Substitutions in a minibinder against an archaeal Mrr domain protein

The target is an archaeal restriction endonuclease type IV Mrr domain-containing protein, possibly just one domain of it.

Target sequence: MDANEKILLLVKEKGPVLPVQLSKEIDDNILMTSARLSELSSKKQIKISYVKIGGSPLYYFPGQEHMLQNFSENLHEKEKKAYEMLKQNKILRDSSQEPVIRVALREIKDFAVPLQVSYEHKNEIFWKWYLFDSKDAQSLIKEILSKKEDIKKPELPPKKAIPIQEKIEEQKKQPEQKPQEYKKPEIMQHDRPTEKLKEEIKKEPVKKTIKTDKNAFLNKIHNFLDKNKIKITEKYEVKKNSEMDFIVELETSIGNIKYFCKSKNKKKINDADLSTASIQAQSKNLPLLFLTNGILTKKASTMLNNEFKNIKFKAI

Starting minibinder: QSFYKGGYTVLISTSKGKKLYVWVEAESGNQYLFVPPIDENTTEEDIEDILEDILDEVEDLEEELQ

Computed backbone of the complex, before any changes:
């Protein structure tokens, strides 16, 4: 039985352990033991705790997560308070917590699962006790959200919330699942002149190299606007890499025309997308130019033809 | 009810036909809950469109982690 197999068996048998405990069992020095534990962890055969004993994490086998509770006494005072609040309540609303507890919840990653909740055009974080069942969590959150109507609002608007794991990379288990990987655009097929937009009298297909930030959609939008001599006067980011609003000017032989331009990176544009954008354009008293890399749904196509004469739609 | 779609585990439920609860777990382990409104005129096709919007948004959020 090689040393790694011995270590796996011991971790499975004894539960969450420190390297020093294993090094004594396998009669090896702690440096080698820690190196083997690191290797096994990188192969996802064992897990590493965030909680530390004397500066060292615990190593444990999948299915032993519940045993980490035995080390709650090793949490700092504020972390332990957050741990107990979350263990007792199962769900905590981040915006309702004192700042010190909000920080502590982010630090007890073994026990607190962040949940991004998008609700009534708001984004906020809820915290779930890690052993709490997801169905029960959903039911409890439904109840909390229903009753909130009677309570004063949370104070802080959600920012473009990034999942809590951004400051972690210890799990480096998957760099990324889908090739969100930016790759160079291939051959551009020149997109044709936009006869549909007739405001642009001439056009010249051109492609731009892409680079940086994997913003292929945004680059396509800028290229389209540039090719058609459409000047951006204002720009508003709605969703990073997927939705951006502009105020633009089309130059014509008799003057400039302003448009509210909505760009969406989405496979299908539905009737709600068009309605929302139309309302936004109306509020600015401008005609709508809608740009997307997707296609219209059947409902959206019908709506565009029958109800929204002032919408210019272009798939790029 | 729960299902697997596009690399995501999705759990859907409704509340009195007025709200759709969509729980999404990504391969990264990140979890998201979306609560879009619905009504009696909402069709199954409309729900599929809502789900696609949600998964596109989750994909964008997961990309920002990278």
């Amino acid at each position: 039985m090689d040393a790694n197999e011995k270590i796996l068996l011991l971790v499975k048998e004894k539960g969450p352990v420190l390297p020093v405990q294993l090094s004594k069992e396998i009669d090896d020095n702690i440096l080698m033991t820690s190196a083997r534990l690191s290797e096994l962890s990188s192969k996802k055969q064992i897990k590493i705790s965030y909680v530390k004993i004397g500066g060292s994490p615990l190593y444990y086998f999948p299915g032993q997560e519940h045993m980490l509770q035995n080390f709650s006494e090793n949490l700092h005072e504020k972390e332990k308070k957050a741990y107990e609040m979350l263990k007792q309540n199962k769900i905590l609303r981040d915006s309702s917590q004192e700042p010190v507890i909000r920080v502590a919840l982010r630090e007890i990653k073994d026990f607190a699962v962040p949940l991004q909740v998008s609700y009534e055009h708001k984004n906020e974080i809820f915290w779930k006790w890690y052993l709490f069942d997801s169905k029960d969590a959903q039911s409890l959150i439904k109840e909390i959200l229903s009753k909130k109507e009677d309570i004063k609002k949370p104070e802080l608007p959600p920012k473009k919330a990034i999942p809590i794991q951004e400051k972690i990379e210890e799990q480096k288990k998957q760099p990324e699942q889908k090739p969100q990987e930016y790759k160079k655009p291939e051959i551009m097929q020149h997109d044709r002149p936009t006869e549909k937009l007739k405001e642009e009298i001439k056009k010249e297909p051109v492609k731009k190299t892409i680079k940086t930030d994997k913003n292929a959609f945004l680059n396509k939008i800028h290229n389209f606007l540039d090719k058609n001599k459409i000047k951006i006067t204002e720009k508003y980011e709605v969703k990073k890499n997927s939705e951006m609003d502009f105020i633009v000017e089309l130059e014509t032989s008799i003057g400039n025309i302003k448009y509210f331009c909505k760009s969406k990176n989405k496979k299908k544009i539905n009737d709600a997308d068009l309605s929302t954008a139309s309302i936004q354009a109306q509020s600015k008293n401008l005609p709508l130019l809608f740009l997307t890399n997707g296609i219209l749904t059947k409902k959206a196509s019908t709506m565009l033809n029958n109800e929204f004469k002032n919408i210019k739609f272009k798939a790029i | 009810q729960s299902f697997y779609k596009g690399g995501y585990t999705v759990l859907i439920s409704t509340s009195k036909g007025k709200k759709l609860y969509v729980w999404v777990e990504a391969e990264s382990g990140n979890q998201y809950l979306f609560v879009p409104p619905i009504d009696e005129n909402t069709t199954e096709e409309d729900i599929e469109d809502i789900l696609e919007d949600i998964l596109d948004e989750v994909e964008d959020l997961e990309e920002e982690l990278q």

All structures and binding effects here are computed estimates that no experiment has tested.

Design 1. The starting binder receives K16D and F34Y. Its loop residue K16 has no steady target contact, while F34, in the third strand, rests against target S118. As a result of the pair, predicted affinity is gained, and this becomes the current lead. The pose shifts, but Y34 still meets S118 and D16 stays uninvolved, so the contacts do not explain the gain.

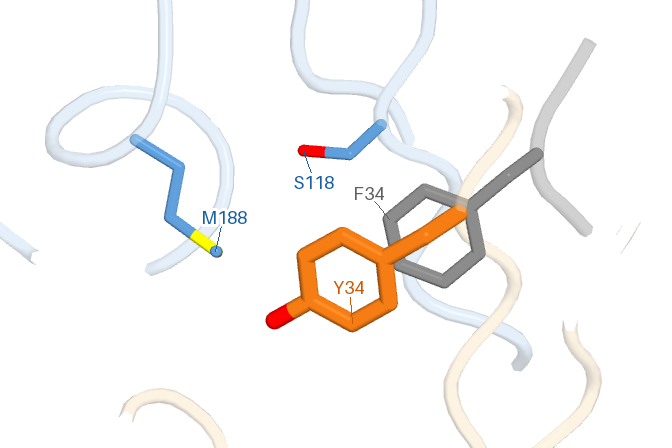
F34Y near target S118 and M188, with the old side chain gray, the new one orange and target residues blue. In every panel, a dashed line is a polar contact in that particular model; only those that persist from model to model count as bonds in the text.

Design 2. The substitutions are V10I, Q31L and E57D. Only the third-strand Q31 steadily engages the target, lying against its V113 and L115 and hydrogen bonding to Q116, backbone to backbone. The variant's predicted grip is far looser than the current lead's. The model cannot place it reliably, so the loss cannot be traced to any one substitution.

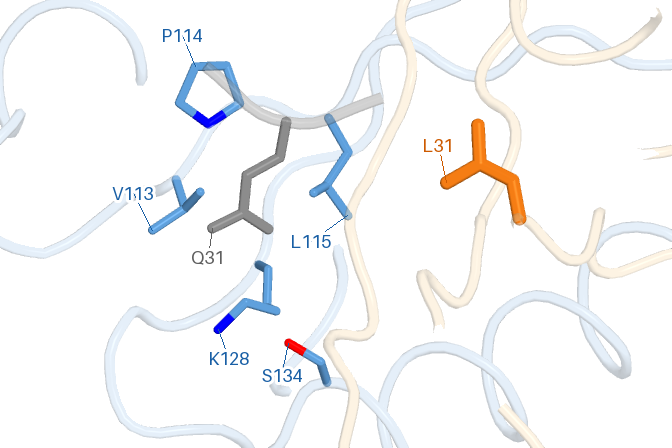
Q31L laid onto the earlier pose, near target V113, L115 and K128.

Design 3. W23L is paired with Q31L. In the binder's second strand, W23 spreads across target L115, K128, S134, A137 and Q138, a patch that shares L115 with the binder's Q31. With these substitutions, the binder is predicted to grip much worse, and no dependable pose emerges. Leucine covers less surface than tryptophan, which may leave this version of the binder poorly anchored.

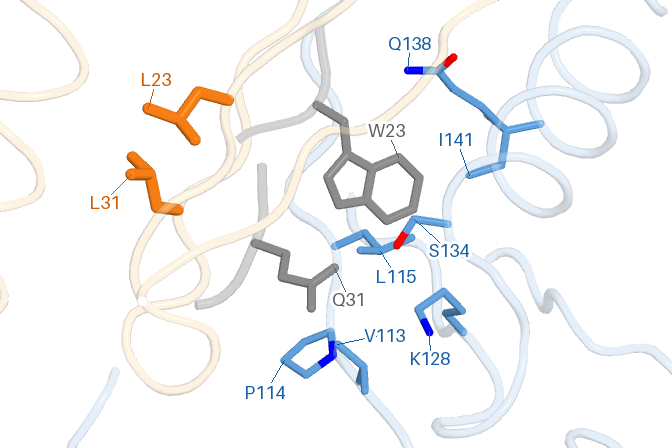
Q31L and W23L laid onto the earlier pose, near target L115, S134 and Q138.

Design 4. This design combines V22N, at a second-strand position with no lasting target contact, and Y34W, which enlarges the ring beside target S118. The computed verdict is strongly detrimental. The binding mode becomes uncertain. Asparagine favors strands less than valine and might weaken the fold, or tryptophan might crowd the interface.

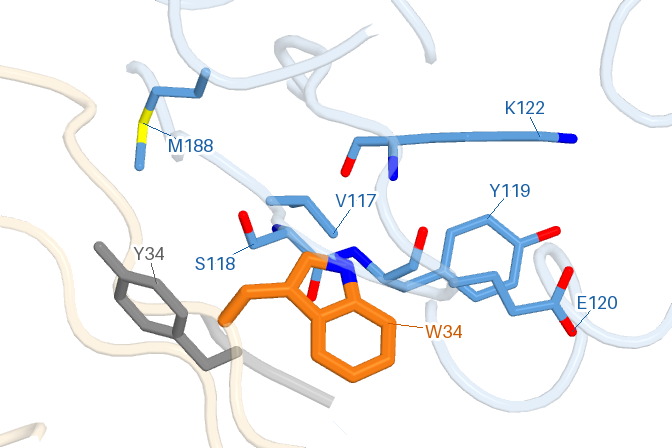
Y34W laid onto the earlier pose, near target S118, Y119 and E120.

Design 5. W23F shrinks the ring lying across target L115, S134 and Q138, and D39E lengthens a loop residue that makes no steady contact. As a variant of the current lead, this is predicted to be a much weaker binder, with no reliable placement. Both smaller residues tried at binder position 23 have accompanied large losses, suggesting that this lead depends on the tryptophan, although neither came alone.

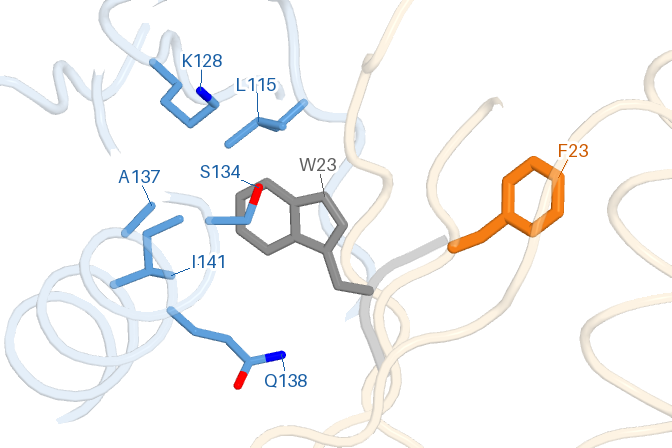
W23F laid onto the earlier pose, near target L115, A137 and Q138.

Design 6. The substitutions are S15R in the first strand and E64D in the helix. The old residues only graze target K142 and K184, respectively. The change is predicted to hurt binding. Arginine near K142 could bring positive charges together, but the modeled pose is too uncertain to confirm this.

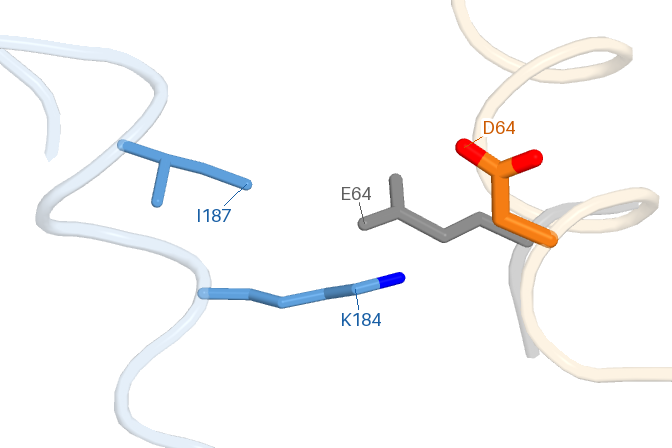
E64D laid onto the earlier pose, near target K184 and I187.

Design 7. S13M replaces a first-strand serine that hydrogen bonds to target Q138 and K142, and L61K replaces a helix leucine that brushes target K184. As a result, predicted affinity is lost, and the binder has no well-defined position. Methionine lacks the hydroxyl for those bonds, and lysine might repel K184. Either could contribute.

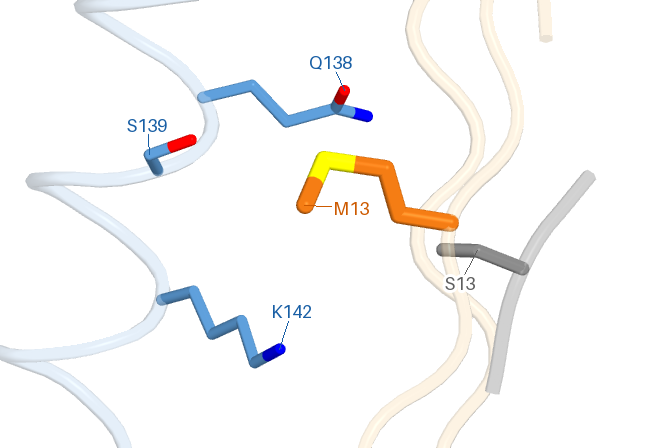
S13M near target Q138, S139 and K142.

Design 8. K19Y is combined with W23L and Q31L. The binder's loop residue K19 skims target Y119, while W23 and Q31 flank target L115. The variant's predicted grip is tighter than before, and it becomes the current lead. In a shifted pose, Y19 lies against target Y119 and hydrogen bonds to E120. L23 covers target L115, S134 and Q138, and L31 keeps its backbone bond while adding contact with target K128. Only K19Y separates this design from design 3, so the tyrosine makes the difference here, perhaps by supplying an anchor that makes the tryptophan dispensable.

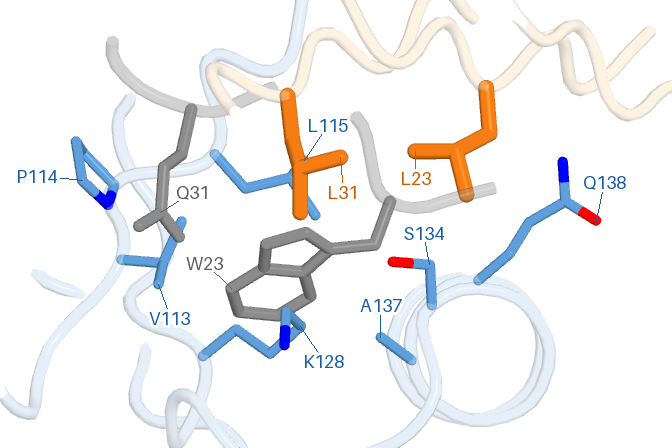
Q31L and W23L near target V113, L115, K128 and Q138.

Design 9. The substitutions are L31P and V35I. The binder's L31 bonds to the backbone of target Q116, and V35, just past the third strand, bonds to that of target S118 and leans on Y119. With this pair, the binder is predicted to grip worse. I35 preserves the valine's contacts, but P31 loses both the Q116 bond and contact with target K128. Proline has no backbone NH and fits strands poorly, making it the likelier cause. A new salt bridge from binder D60 to target K239 does not compensate.

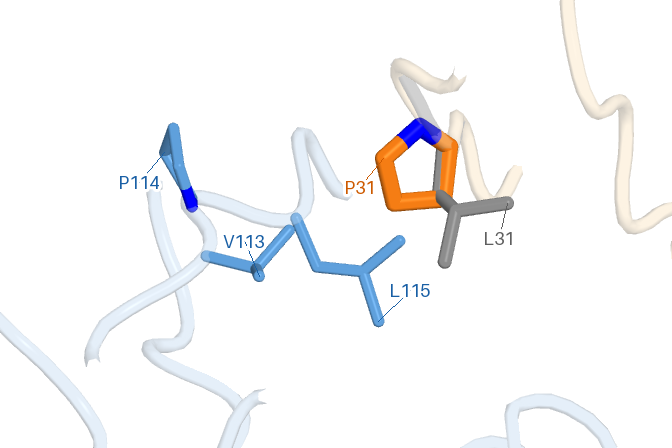
L31P near target V113, P114 and L115, with the old binder laid onto the new pose.

Design 10. V35I, at the position beside target S118 and Y119, now comes with S28D, in a loop without steady target contact. The computed verdict is beneficial, and the current lead takes both. I35 keeps the same partners, D28 gains none, and binder S15 slips off target K142, so the contacts offer no clear explanation. The result does show that isoleucine is tolerated, strengthening the case against proline in design 9.

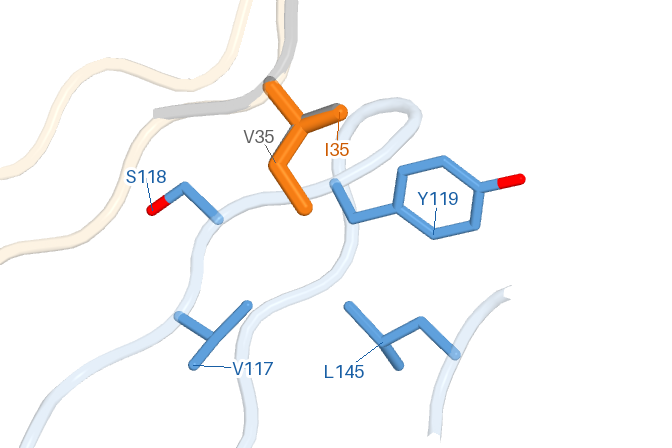
V35I near target S118, Y119 and L145, with the old binder laid onto the new pose.

Design 11. Two acids in the binder's helix change through D46L and E64Q. D46 forms a salt bridge with target K299, and E64 lightly touches target K240. This variant of the current lead is a weaker predicted binder. L46 has no steady partner, Q64 only grazes target K268, and the pose shifts, costing binder S13 and D53 their hydrogen bonds to target K142 and N270. Removing negative charge opposite a lysine-rich surface plausibly explains the loss.

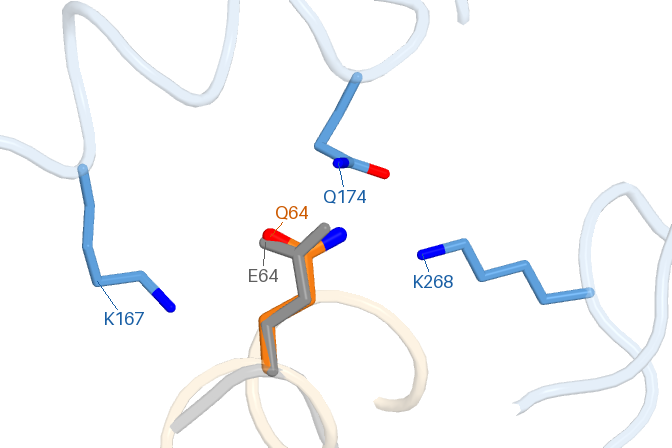
E64Q near target K167, Q174 and K268, with the old binder laid onto the new pose.

Design 12. K5R alters a loop and I12N the first strand, where neither old residue steadily touches the target. The change is predicted to help binding and is carried forward. N12 now rests on target K135 and hydrogen bonds to Q138, a good use of an amide on a polar surface, while R5 only brushes target N270. As the pose shifts, binder L31 adds a backbone bond to target P114 and binder D49 pairs with target K239, though a few other contacts lapse. The gain may reflect this whole rearrangement.

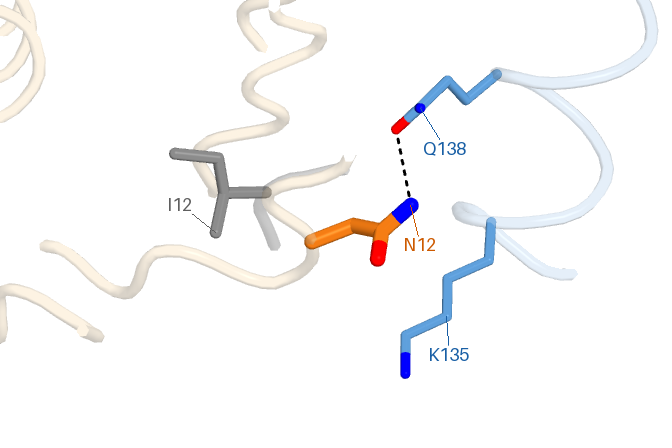
I12N near target K135 and Q138, with the old binder laid onto the new pose.

Design 13. G6P replaces a loop glycine with no steady contact, and T14E a first-strand threonine at the fringe of target Q138. As a result, predicted affinity is gained, giving a new current lead. P6 remains uninvolved, and E14 only skims target Q138 and K142. A stiffer loop or attraction to the lysine could help, but no firm new contact accounts for the gain.

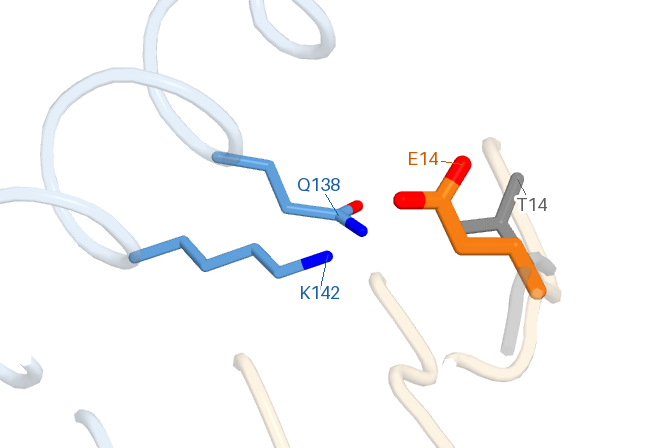
T14E near target Q138 and K142.

Design 14. L31P is paired with D60E. The binder's L31 now makes backbone bonds to target P114 and Q116 and contacts V113, L115, K128 and S134, while its D60 forms a salt bridge with target K268. The variant's predicted grip is far looser than before. P31 loses both bonds and retains only target V113 and L115, and E60 loses the salt bridge. Proline again appears to disrupt the strand pairing, though the longer acid may share the blame.

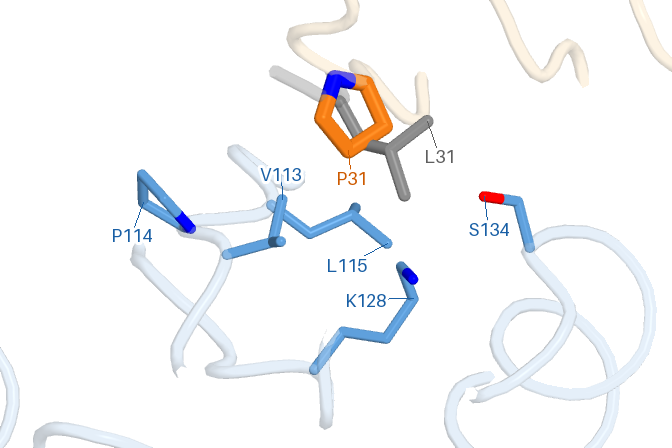
L31P near target V113, P114, L115, K128 and S134.

Design 15. D53L and L61F alter the helix, where D53 grazes target K266, K267 and K268, and L61 grazes target Q116. With them, the binder is predicted to grip about the same, and the current lead stays. F61 settles against Q116, but L53 has no steady partner, and binder D49 and E52 lose their salt bridges to target K239 and K266. The added packing may offset the lost charge pairs.

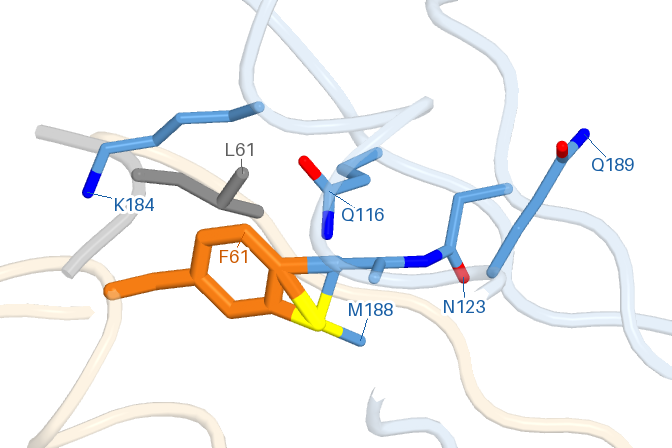
L61F near target Q116, N123 and M188.

Design 16. I35V restores the valine beside target Y119. D56E lengthens a helix aspartate that nestles among target K268, N270 and T297 and hydrogen bonds to N270. The computed verdict is detrimental. V35 retains the isoleucine's contacts, whereas E56 leaves its site and only brushes target K266, with which binder E52 no longer pairs. The site may suit the shorter acid, although the valine could also matter.

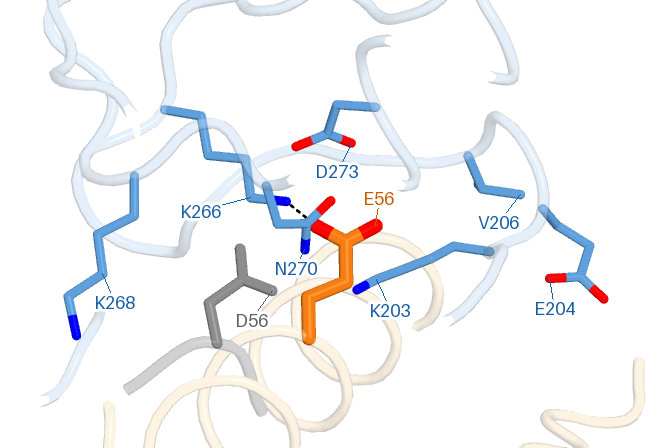
D56E near target K266, K268 and N270.

Design 17. The helix receives E45D and E63P. E45 lies against target K239, and E63 lightly touches target K298 and K299. Compared with the current lead, this is a weaker predicted binder. D45 scarcely reaches K239, and P63 has no steady contact. Shorter reach, lost charge and proline's tendency to break helices are all plausible causes.

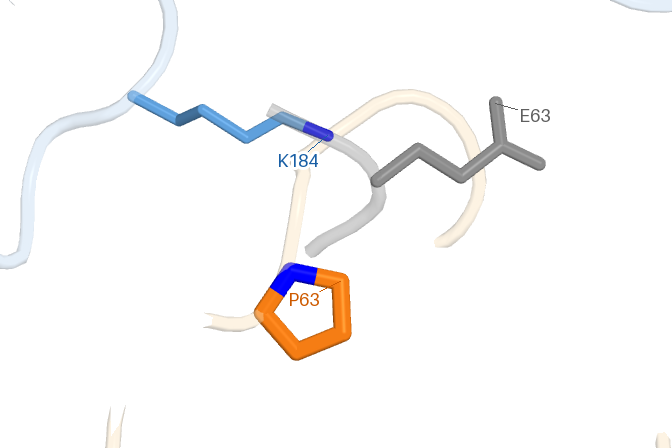
E63P near target K184, with the old binder laid onto the new pose.

Design 13 is the best overall, with a confidently modeled interface and far better predicted binding than the start. It carries K5R, G6P, I12N, T14E, K16D, K19Y, W23L, S28D, Q31L, F34Y and V35I.

Final minibinder: QSFYRPGYTVLNSESDGKYLYVLVEAEDGNLYLYIPPIDENTTEEDIEDILEDILDEVEDLEEELQ

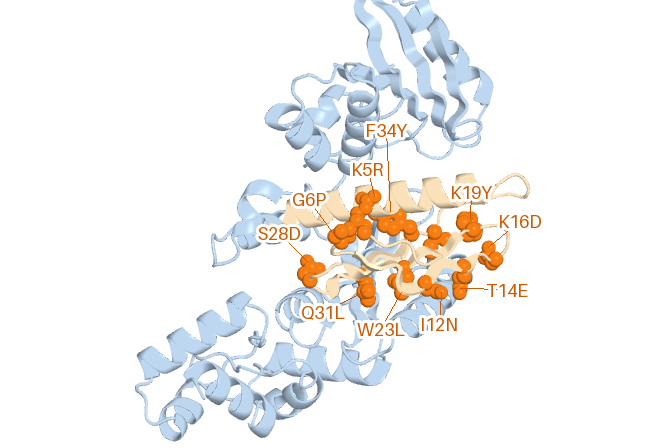
The final complex, with the target pale blue, the binder pale orange and side chains that differ from the start as orange spheres.

The predictions favor a binder whose residues 31, 33 and 35 pair, backbone to backbone, with the target strand at P114, Q116 and S118. Hydrophobic side chains suit these positions, with aromatic ones at 32 and 34 between them. Binder Y19 against target Y119 has the clearest individual support, and leucines at 23 and 31 fare well only with it present. Against the target helix, the favored design places a polar N12 at K135 and Q138, and an aromatic Y21 at K142.

For the target's lysine-rich surface, the models favor an acidic binder helix. Binder D49, E52, E59 and D60 pair with target K239, K266, K299 and K268, respectively, while binder E45 rests on K239 and D56 bonds to N270. These partners move with the pose, and not every salt bridge appears essential. The predictions argue against proline at binder position 31 and, more tentatively because the substitutions came in pairs, against proline at 63, methionine at 13, removing the acid at 46, or changing the length of the acids at 45, 56 and 60.